# Shaping a nanobody against a PTS sugar transporter subunit IIA

A histidine, set in a loop near tyrosines and aliphatic side chains, marked the site studied here on PTS sugar transporter subunit IIA from Anaerococcus. All structures and effects described were model predictions, and none was tested by experiment.

Target: MLSDILFLERMSKVDKVNDWETAIEIATKPLIDDESVKSEYVNDMISSINKYGPYIVIDDYIAIPHAISEENVNKQSMSLLSIKEPVDLLGNPVKLFIVLAPEDRDSHMQSLAELSELLMDEEKKDIFINGSLEEINELIKKGA

Starting nanobody: EVQLVESGGGLVQAGGSLRLSCVASGIISDFLDIAWYRQPPGNERDWVATIYFSFTSYADSVKGRFTVSRDNAKNTLYLQMNSLEPEDTATYYCWDKDNDIWGQGTLVTVSS

Here is the predicted structure of the unmutated complex.
């Protein structure tokens, strides 16, 4: 269930961030605090984007930072940062960072499927980008 | 061990379409970042598109014209290229980012 790995305590909302690297750091902090990932996982994601470009920007305003890191992910988790003013990610305006921390290459297909279905619906996608954390949490709890 | 083989390249007129295929020799996972890159003559490889699970991402220069998709039953990724322009002329490579494996490439030439 998506709601088992992405819930209010793993969500953040801010008005503005200085850069996309800071956005990923802020987005990942709840997972560092509950020991789902090590702090080094932030560097894994930033390094991948610097090396390979903005491949994690999947839609207008939406990025899904992730990396394969056996040593820096302790358990499968997701976190979310919603930003009121878009931040530039290598030429792409982003308002929503959903950090994916896969434990291994086969974990939790259902949670990714639920997230994908929510983001394919234009009304639900708009709530993720522009809505309150409570509205986002209610969508996740109802499911796709 | 995965090996990747691209096909479907060729000569096409501007405004035309091509579909490229990337066939994997092993099982490909939805959790692998698989990408298309292209190398124009005399230039570096440029990122074109990526697929991860059902999520897709595109370079600005191809958004709205190119579509990446996957058929896991065939261990194949596709790049549908529409409204081709001479600037799209390049050798197209598919790449398994997580294992750092490249295909050998397929040449696309777009004539005016």
């Amino acid at each position: 269930m998506l709601s088992d790995i992405l819930f209010l305590e793993r969500m953040s909302k801010v008005d503005k961030v200085n850069d996309w690297e800071t956005a990923i750091e802020i987005a990942t902090k709840p997972l560092i605090d509950d020991e789902s990932v090590k702090s080094e996982y932030v560097n894994d994601m930033i390094s991948s984007i610097n090396k390979y470009g903005p491949y994690i920007v999947i839609d207008d305003y939406i990025a899904i930072p992730h990396a394969i890191s056996e040593e820096n992910v302790n358990k499968q988790s997701m976190s979310l940062l919603s930003i009121k003013e878009p931040v530039d990610l290598l030429g792409n305006p982003v308002k929503l960072f959903i950090v994916l921390a896969p434990e291994d290459r086969d974990s939790h297909m259902q949670s990714l499927a639920e997230l994908s279905e929510l983001l394919m619906d234009e009304e639900k996608k708009d709530i993720f980008i522009n809505g309150s954390l409570e509205e986002i949490n209610e969508l996740i709890k109802k499911g796709a | 061990e995965v090996q990747l083989v691209e096909s479907g390249g060729g000569l096409v007129q501007a405004g035309g379409s091509l579909r490229l295929s990337c066939v994997a020799s092993g099982i490909i996972s939805d959790f692998l970042d698989i990408a298309w890159y292209r190398q124009p003559p005399g230039n570096e490889r440029d990122w074109v598109a990526t697929i991860y699970f059902s999520f897709t991402s595109y370079a600005d220069s191809v958004k709205g014209r190119f579509t990446v998709s996957r058929d896991n039953a065939k261990n194949t990724l596709y790049l549908q290229m529409n409204s081709l322009e001479p600037e799209d002329t390049a050798t197209y490579y598919c790449w398994d980012k997580d294992n750092d494996i490249w295909g050998q490439g397929t040449l696309v030439t777009v004539s005016s």

Numbering is sequential along each chain, rather than by an antibody scheme. Swaps always refer to the nanobody, and the residues it touched are the target's. Each candidate was made from, and compared with, the baseline, the best design up to that point.

## Candidate 1

This candidate combined S29D and D33V in CDR1 with T56F in CDR2. D33 had packed against target Y55 and hydrogen-bonded to the histidine, H66, while S29 and T56 only grazed the target. The result was a predicted loss. D29 formed a salt bridge with R105, but V33 and F56 made little contact, so the new bridge may not have repaid the lost hydrogen bond.

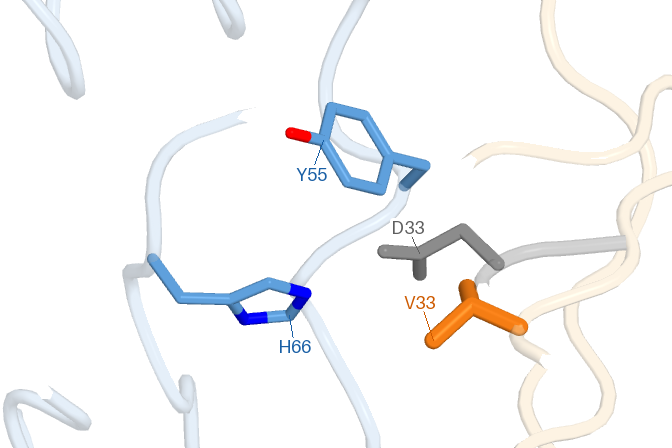
D33V beside target Y55 and H66, with the old side chain gray, the new one orange and target residues blue. Throughout, dashed lines are the polar contacts of just the one model drawn; the discussion ignores those that don't recur across predictions.

## Candidate 2

D30I and S57M came with K97M and D98F in CDR3. The old residues had touched, respectively, target M109, the backbone of Y55 and V57, S48 and nearby tyrosines, and I68. These swaps were predicted to weaken binding greatly. I30 lost contact, and the others found packing partners, but perhaps not enough to replace the hydrogen bonds of S57 and K97.

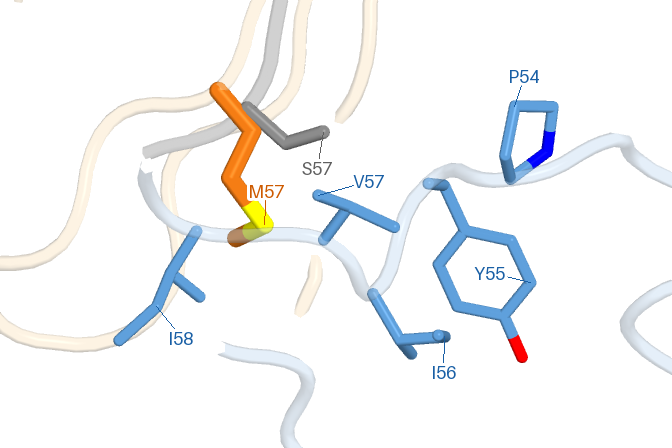
S57M beside target residues P54 to I58.

## Candidate 3

The swaps were L32P, D33F, Y52F and D100E. Nanobody D33 and Y52 had both touched H66, whereas L32 and D100 had no lasting contact. A predicted gain made this the baseline. The nanobody shifted, placing P32 against M109 and L112, F33 against I58, I64 and H66, and F52 against I58, I64 and L112; E100 stayed clear. Covering this nonpolar patch plausibly helped, though no swap was isolated.

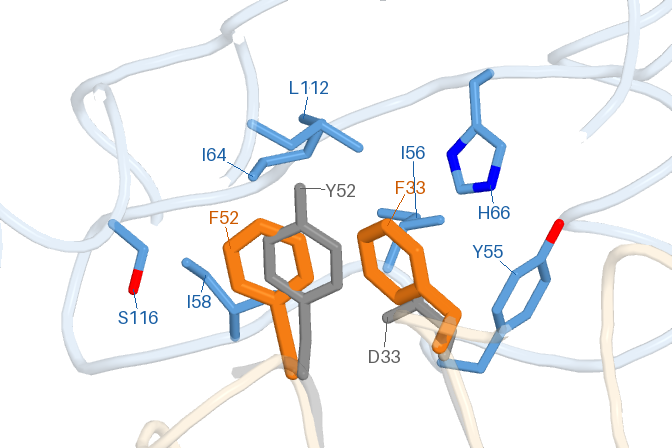
Y52F and D33F near target I58, I64, H66 and L112, with the old binder overlaid on the new pose.

## Candidate 4

F52L and S57A altered residues that packed on target I58, the serine also bonding to the V57 backbone; D98E altered one that skimmed H66. The predicted loss was large. E98 gained a hydrogen bond to H66 and A57 kept its packing, but L52 no longer reached I64 or L112. Leucine probably covered the patch less fully than the ring.

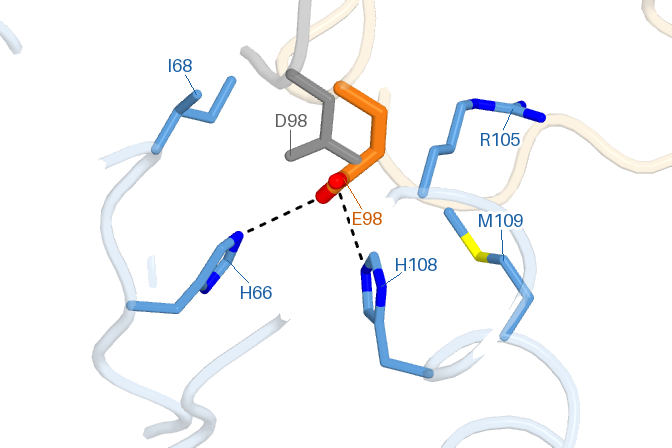
D98E near target H66, I68 and R105.

## Candidate 5

F33Y, F53N and N99R replaced, in turn, a ring on the I58–I64 patch, a ring on helical L112, A113 and S116, and a hydrogen-bond partner of R105. Together they were predicted to be very harmful. Y33 retained only H66, N53 only S116, and R99 hardly met R105. Adding polarity over nonpolar surface was a likely cost.

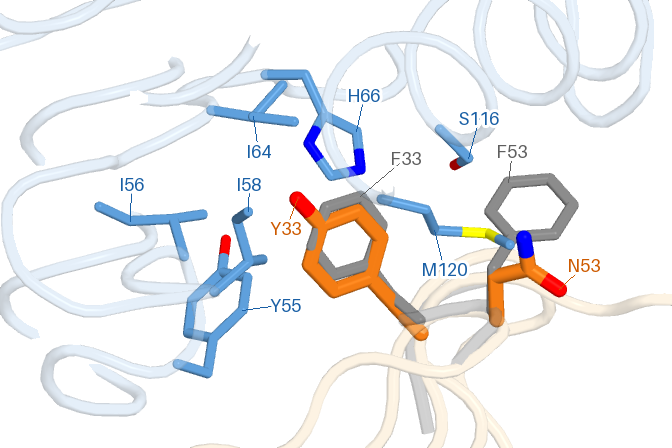
F33Y and F53N near target I58, I64, H66 and S116.

## Candidate 6

F33Y, again at the patch, was paired with F55S, which removed a ring spanning target I58, D59, S116, L119 and M120. Binding was predicted to weaken. Y33 bonded to the backbone of target Y55 and I56 but left I64, and S55 kept only I58. The serine was presumably too small to reach the helix.

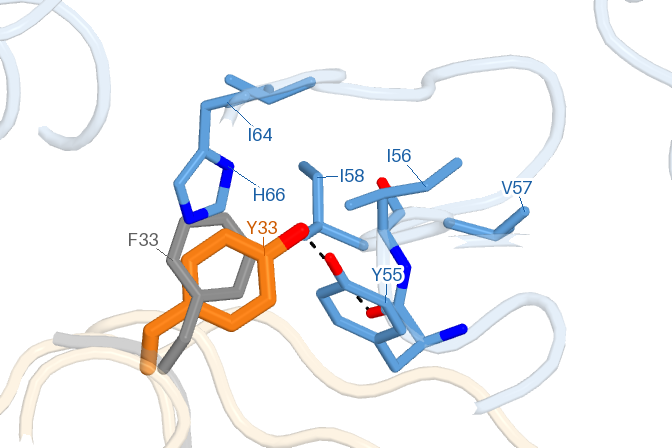
F33Y near target Y55, I56, I58 and H66.

## Candidate 7

F31M changed a residue with no stable contact in this pose, and F55L changed the ring lying between target I58 and M120. The pair was predicted to be helpful and became the baseline. M31 stayed clear, L55 packed on L119 and M120, and nanobody F52 and F53 gained S116 and M109, respectively. The smaller leucine may have let those rings settle, although F31M could have contributed.

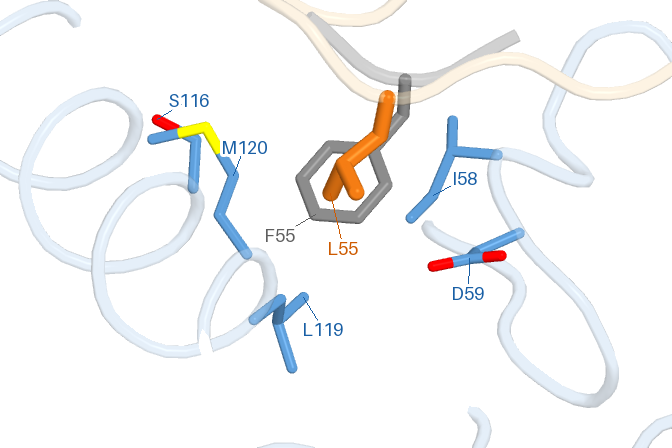
F55L near target I58, L119 and M120.

## Candidate 8

P32S, T50D, F52L and F53Y came together. T50 had bonded to the backbone of target Y55, and the other residues had all packed on L112. A large predicted loss followed. S32 lost contact, D50 lost the bond, and L52 and Y53 touched less of the target. Nanobody F33 also left I58 and I64, suggesting that the whole nonpolar cluster had loosened.

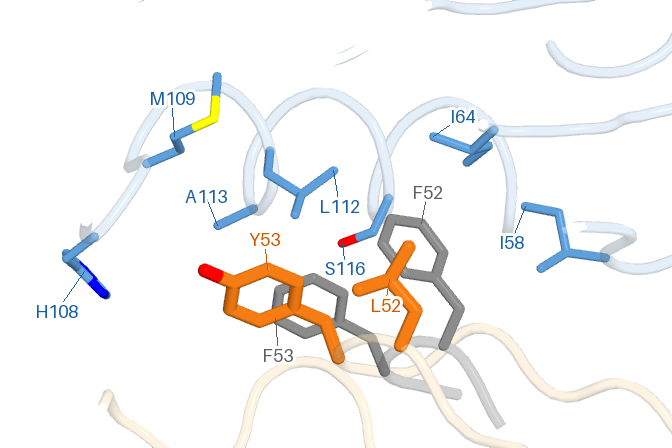
F53Y and F52L near target I64, M109, L112 and S116.

## Candidate 9

S57A removed a hydroxyl beside target V57 and I58, and N99R replaced a residue now only brushing R105. The swaps were predicted to be harmless but no improvement, so the baseline stood. A57 kept the packing, and R99 remained peripheral. A new backbone hydrogen bond between nanobody T56 and target I58 may have offset the serine's lost bond to V57.

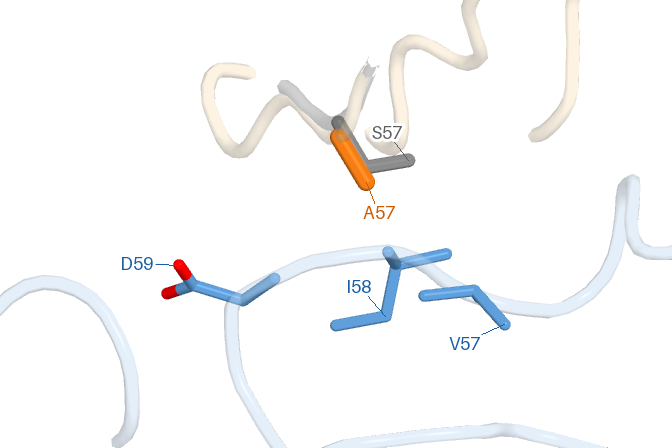
S57A beside target V57, I58 and D59.

## Candidate 10

S57A and N99R returned with K97A, which shortened a lysine lying against target Y55 and H66. This brought a predicted gain and a new baseline. A97 still touched Y55, and nanobody D98 now hydrogen-bonded to H66. Comparison with candidate 9 singled out K97A, at least alongside the other swaps; removing the long, charged chain probably gave the aspartate access to the histidine.

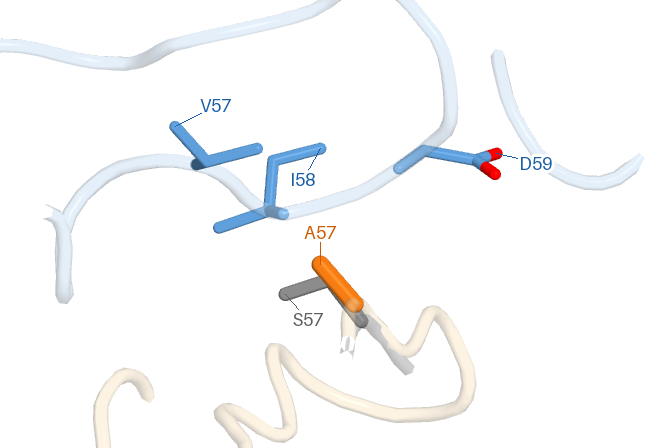
S57A with target V57, I58 and D59 drawn alongside.

## Candidate 11

D30N and Y58T changed residues that only grazed target M109 and N92, respectively. Predicted binding was essentially unchanged, and neither swap was kept. The new contacts were equally faint, as might be expected at the rim.

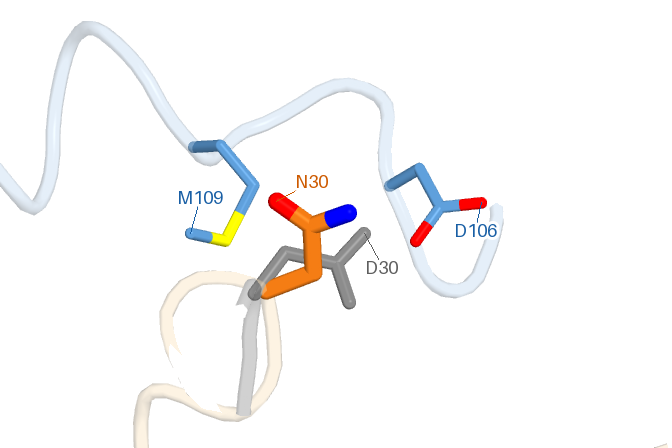
D30N near target D106 and M109.

## Candidate 12

F33N, L55Y and T56K altered residues that all met target I58, the last through its backbone. They were predicted to weaken binding sharply. N33 lost contact and K56 lost the backbone bond. Nanobody Y55 bonded to the backbone of L119 and M120, but this apparently could not compensate for uncovering the patch.

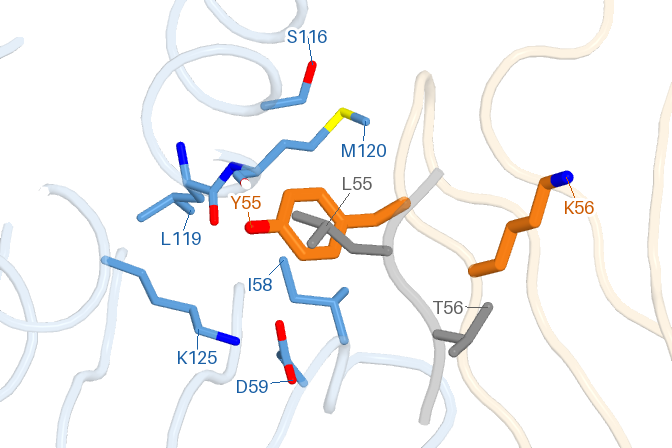
L55Y and T56K near target I58, L119 and M120.

## Candidate 13

F33W and L55F enlarged residues flanking target I58, while R99K changed a marginal neighbour of R105. The outcome was a predicted loss. K99 stayed marginal and both rings touched more of the target, yet nanobody P32, T50 and F52 each lost packing. The extra bulk may have displaced them.

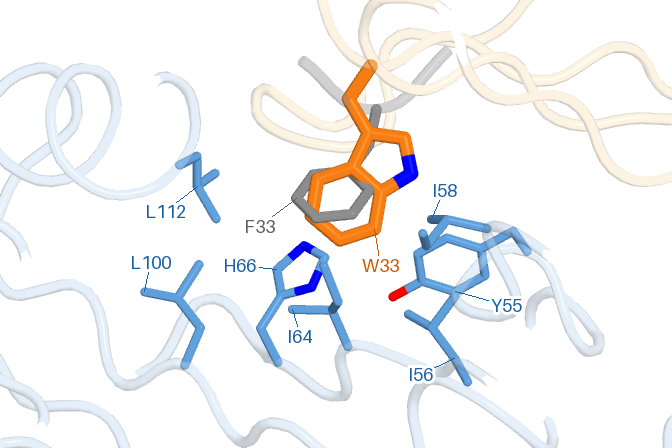
F33W near target I56, I58, I64, H66 and L112.

## Candidate 14

P32D, F33L and L55F replaced side chains packed on target M109 and L112, the I58–I64 patch, and L119 and M120, respectively. The set was predicted to be neutral and was not kept. D32 formed a salt bridge with R105, L33 packed on target Y55, I56 and I64, and F55 added D59 and S116. These contacts perhaps balanced those surrendered.

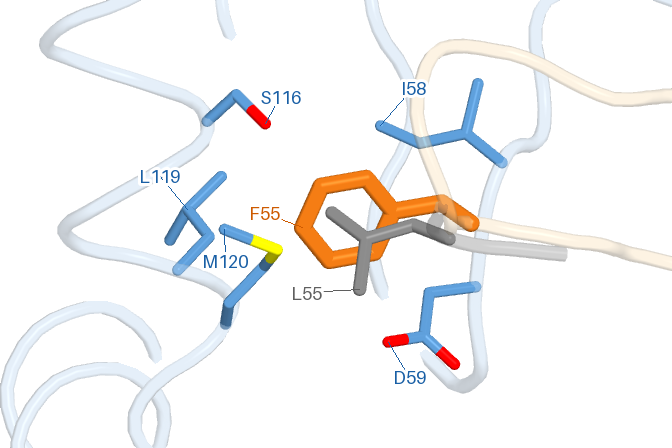
L55F near target D59, S116, L119 and M120.

## Candidate 15

The swaps were F52M, L55I, W95F and R99I. F52 and L55 had bridged target I58 and the helix, W95 had touched target Y52 and Y55, and R99 had skimmed R105. The predicted loss was severe. M52 left L112 and F95 left Y55, while I55 gained contacts and I99 stayed marginal. Lost backbone bonds from nanobody T56 and D98 suggested a poorer overall fit.

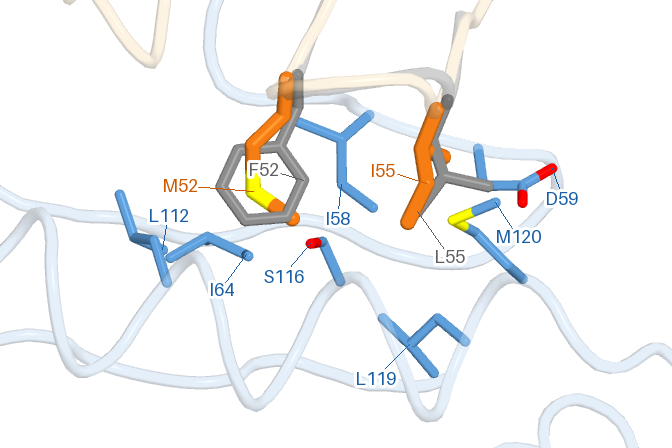
L55I and F52M near target I58, I64, L112 and M120.

## Candidate 16

F52L and F53N removed rings from target L112, A57G removed a methyl from V57 and I58, and D98L removed the partner of H66. The combination was predicted to be harmful. L52 kept I64 and L112, but the other new residues made only glancing contact. Thinner packing and lost hydrogen bonds probably both mattered.

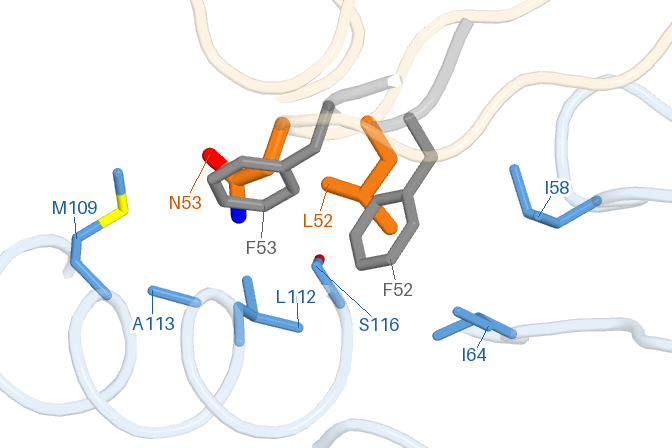
F52L and F53N near target I64, L112, A113 and S116.

## Candidate 17

T50F, F53V and A57V changed residues resting on target Y55, the M109–S116 helix, and V57 and I58, respectively. Binding was predicted to weaken substantially. F50 packed on P54 and Y55 but lost the backbone bond, V53 left M109 and A113, and nanobody V57 moved toward D59. Framework W47 lost P54 and Y55, possibly crowded out by the new ring.

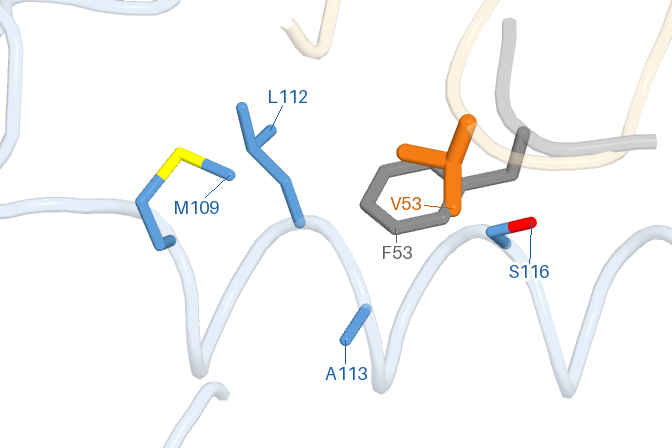
F53V beside target M109, L112, A113 and S116.

## What the predictions favored

Candidate 10 was the best overall, with a confidently modelled interface and a large predicted gain over the start. It carried F31M, L32P, D33F, Y52F, F55L, S57A, K97A, N99R and D100E.

Final nanobody: EVQLVESGGGLVQAGGSLRLSCVASGIISDMPFIAWYRQPPGNERDWVATIFFSLTAYADSVKGRFTVSRDNAKNTLYLQMNSLEPEDTATYYCWDADREIWGQGTLVTVSS

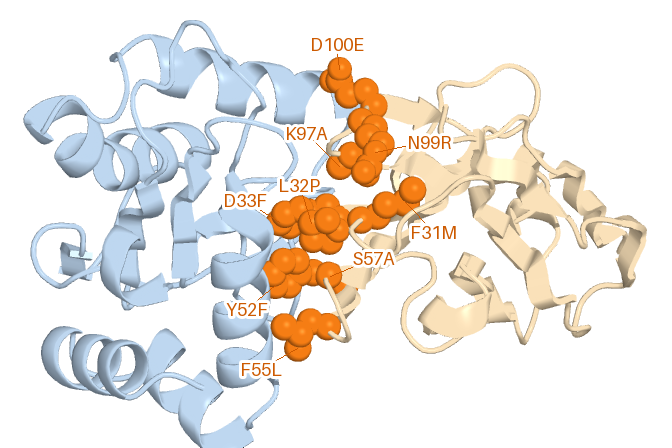
The final complex, with the target pale blue, the binder pale orange and changed side chains as orange spheres.

The predictions favored a nonpolar cluster over target I58, I64 and the helix bearing L112: phenylalanines at nanobody positions 33, 52 and 53, flanked by P32 and by L55 against target L119 and M120. Leucine at 33 was tolerated in one combination. Target Y52 and Y55 were covered by nanobody Y37, W47 and W95. Around this core, the models favored backbone hydrogen bonds from nanobody T50 and T56, and a small residue at 97 beside D98, the partner of H66.

Although the evidence came from combined swaps, the predictions argued against polar or oversized residues at 33, against replacing F52, F53, T50 or D98, and against trading the core's fit for extra contacts at its edge.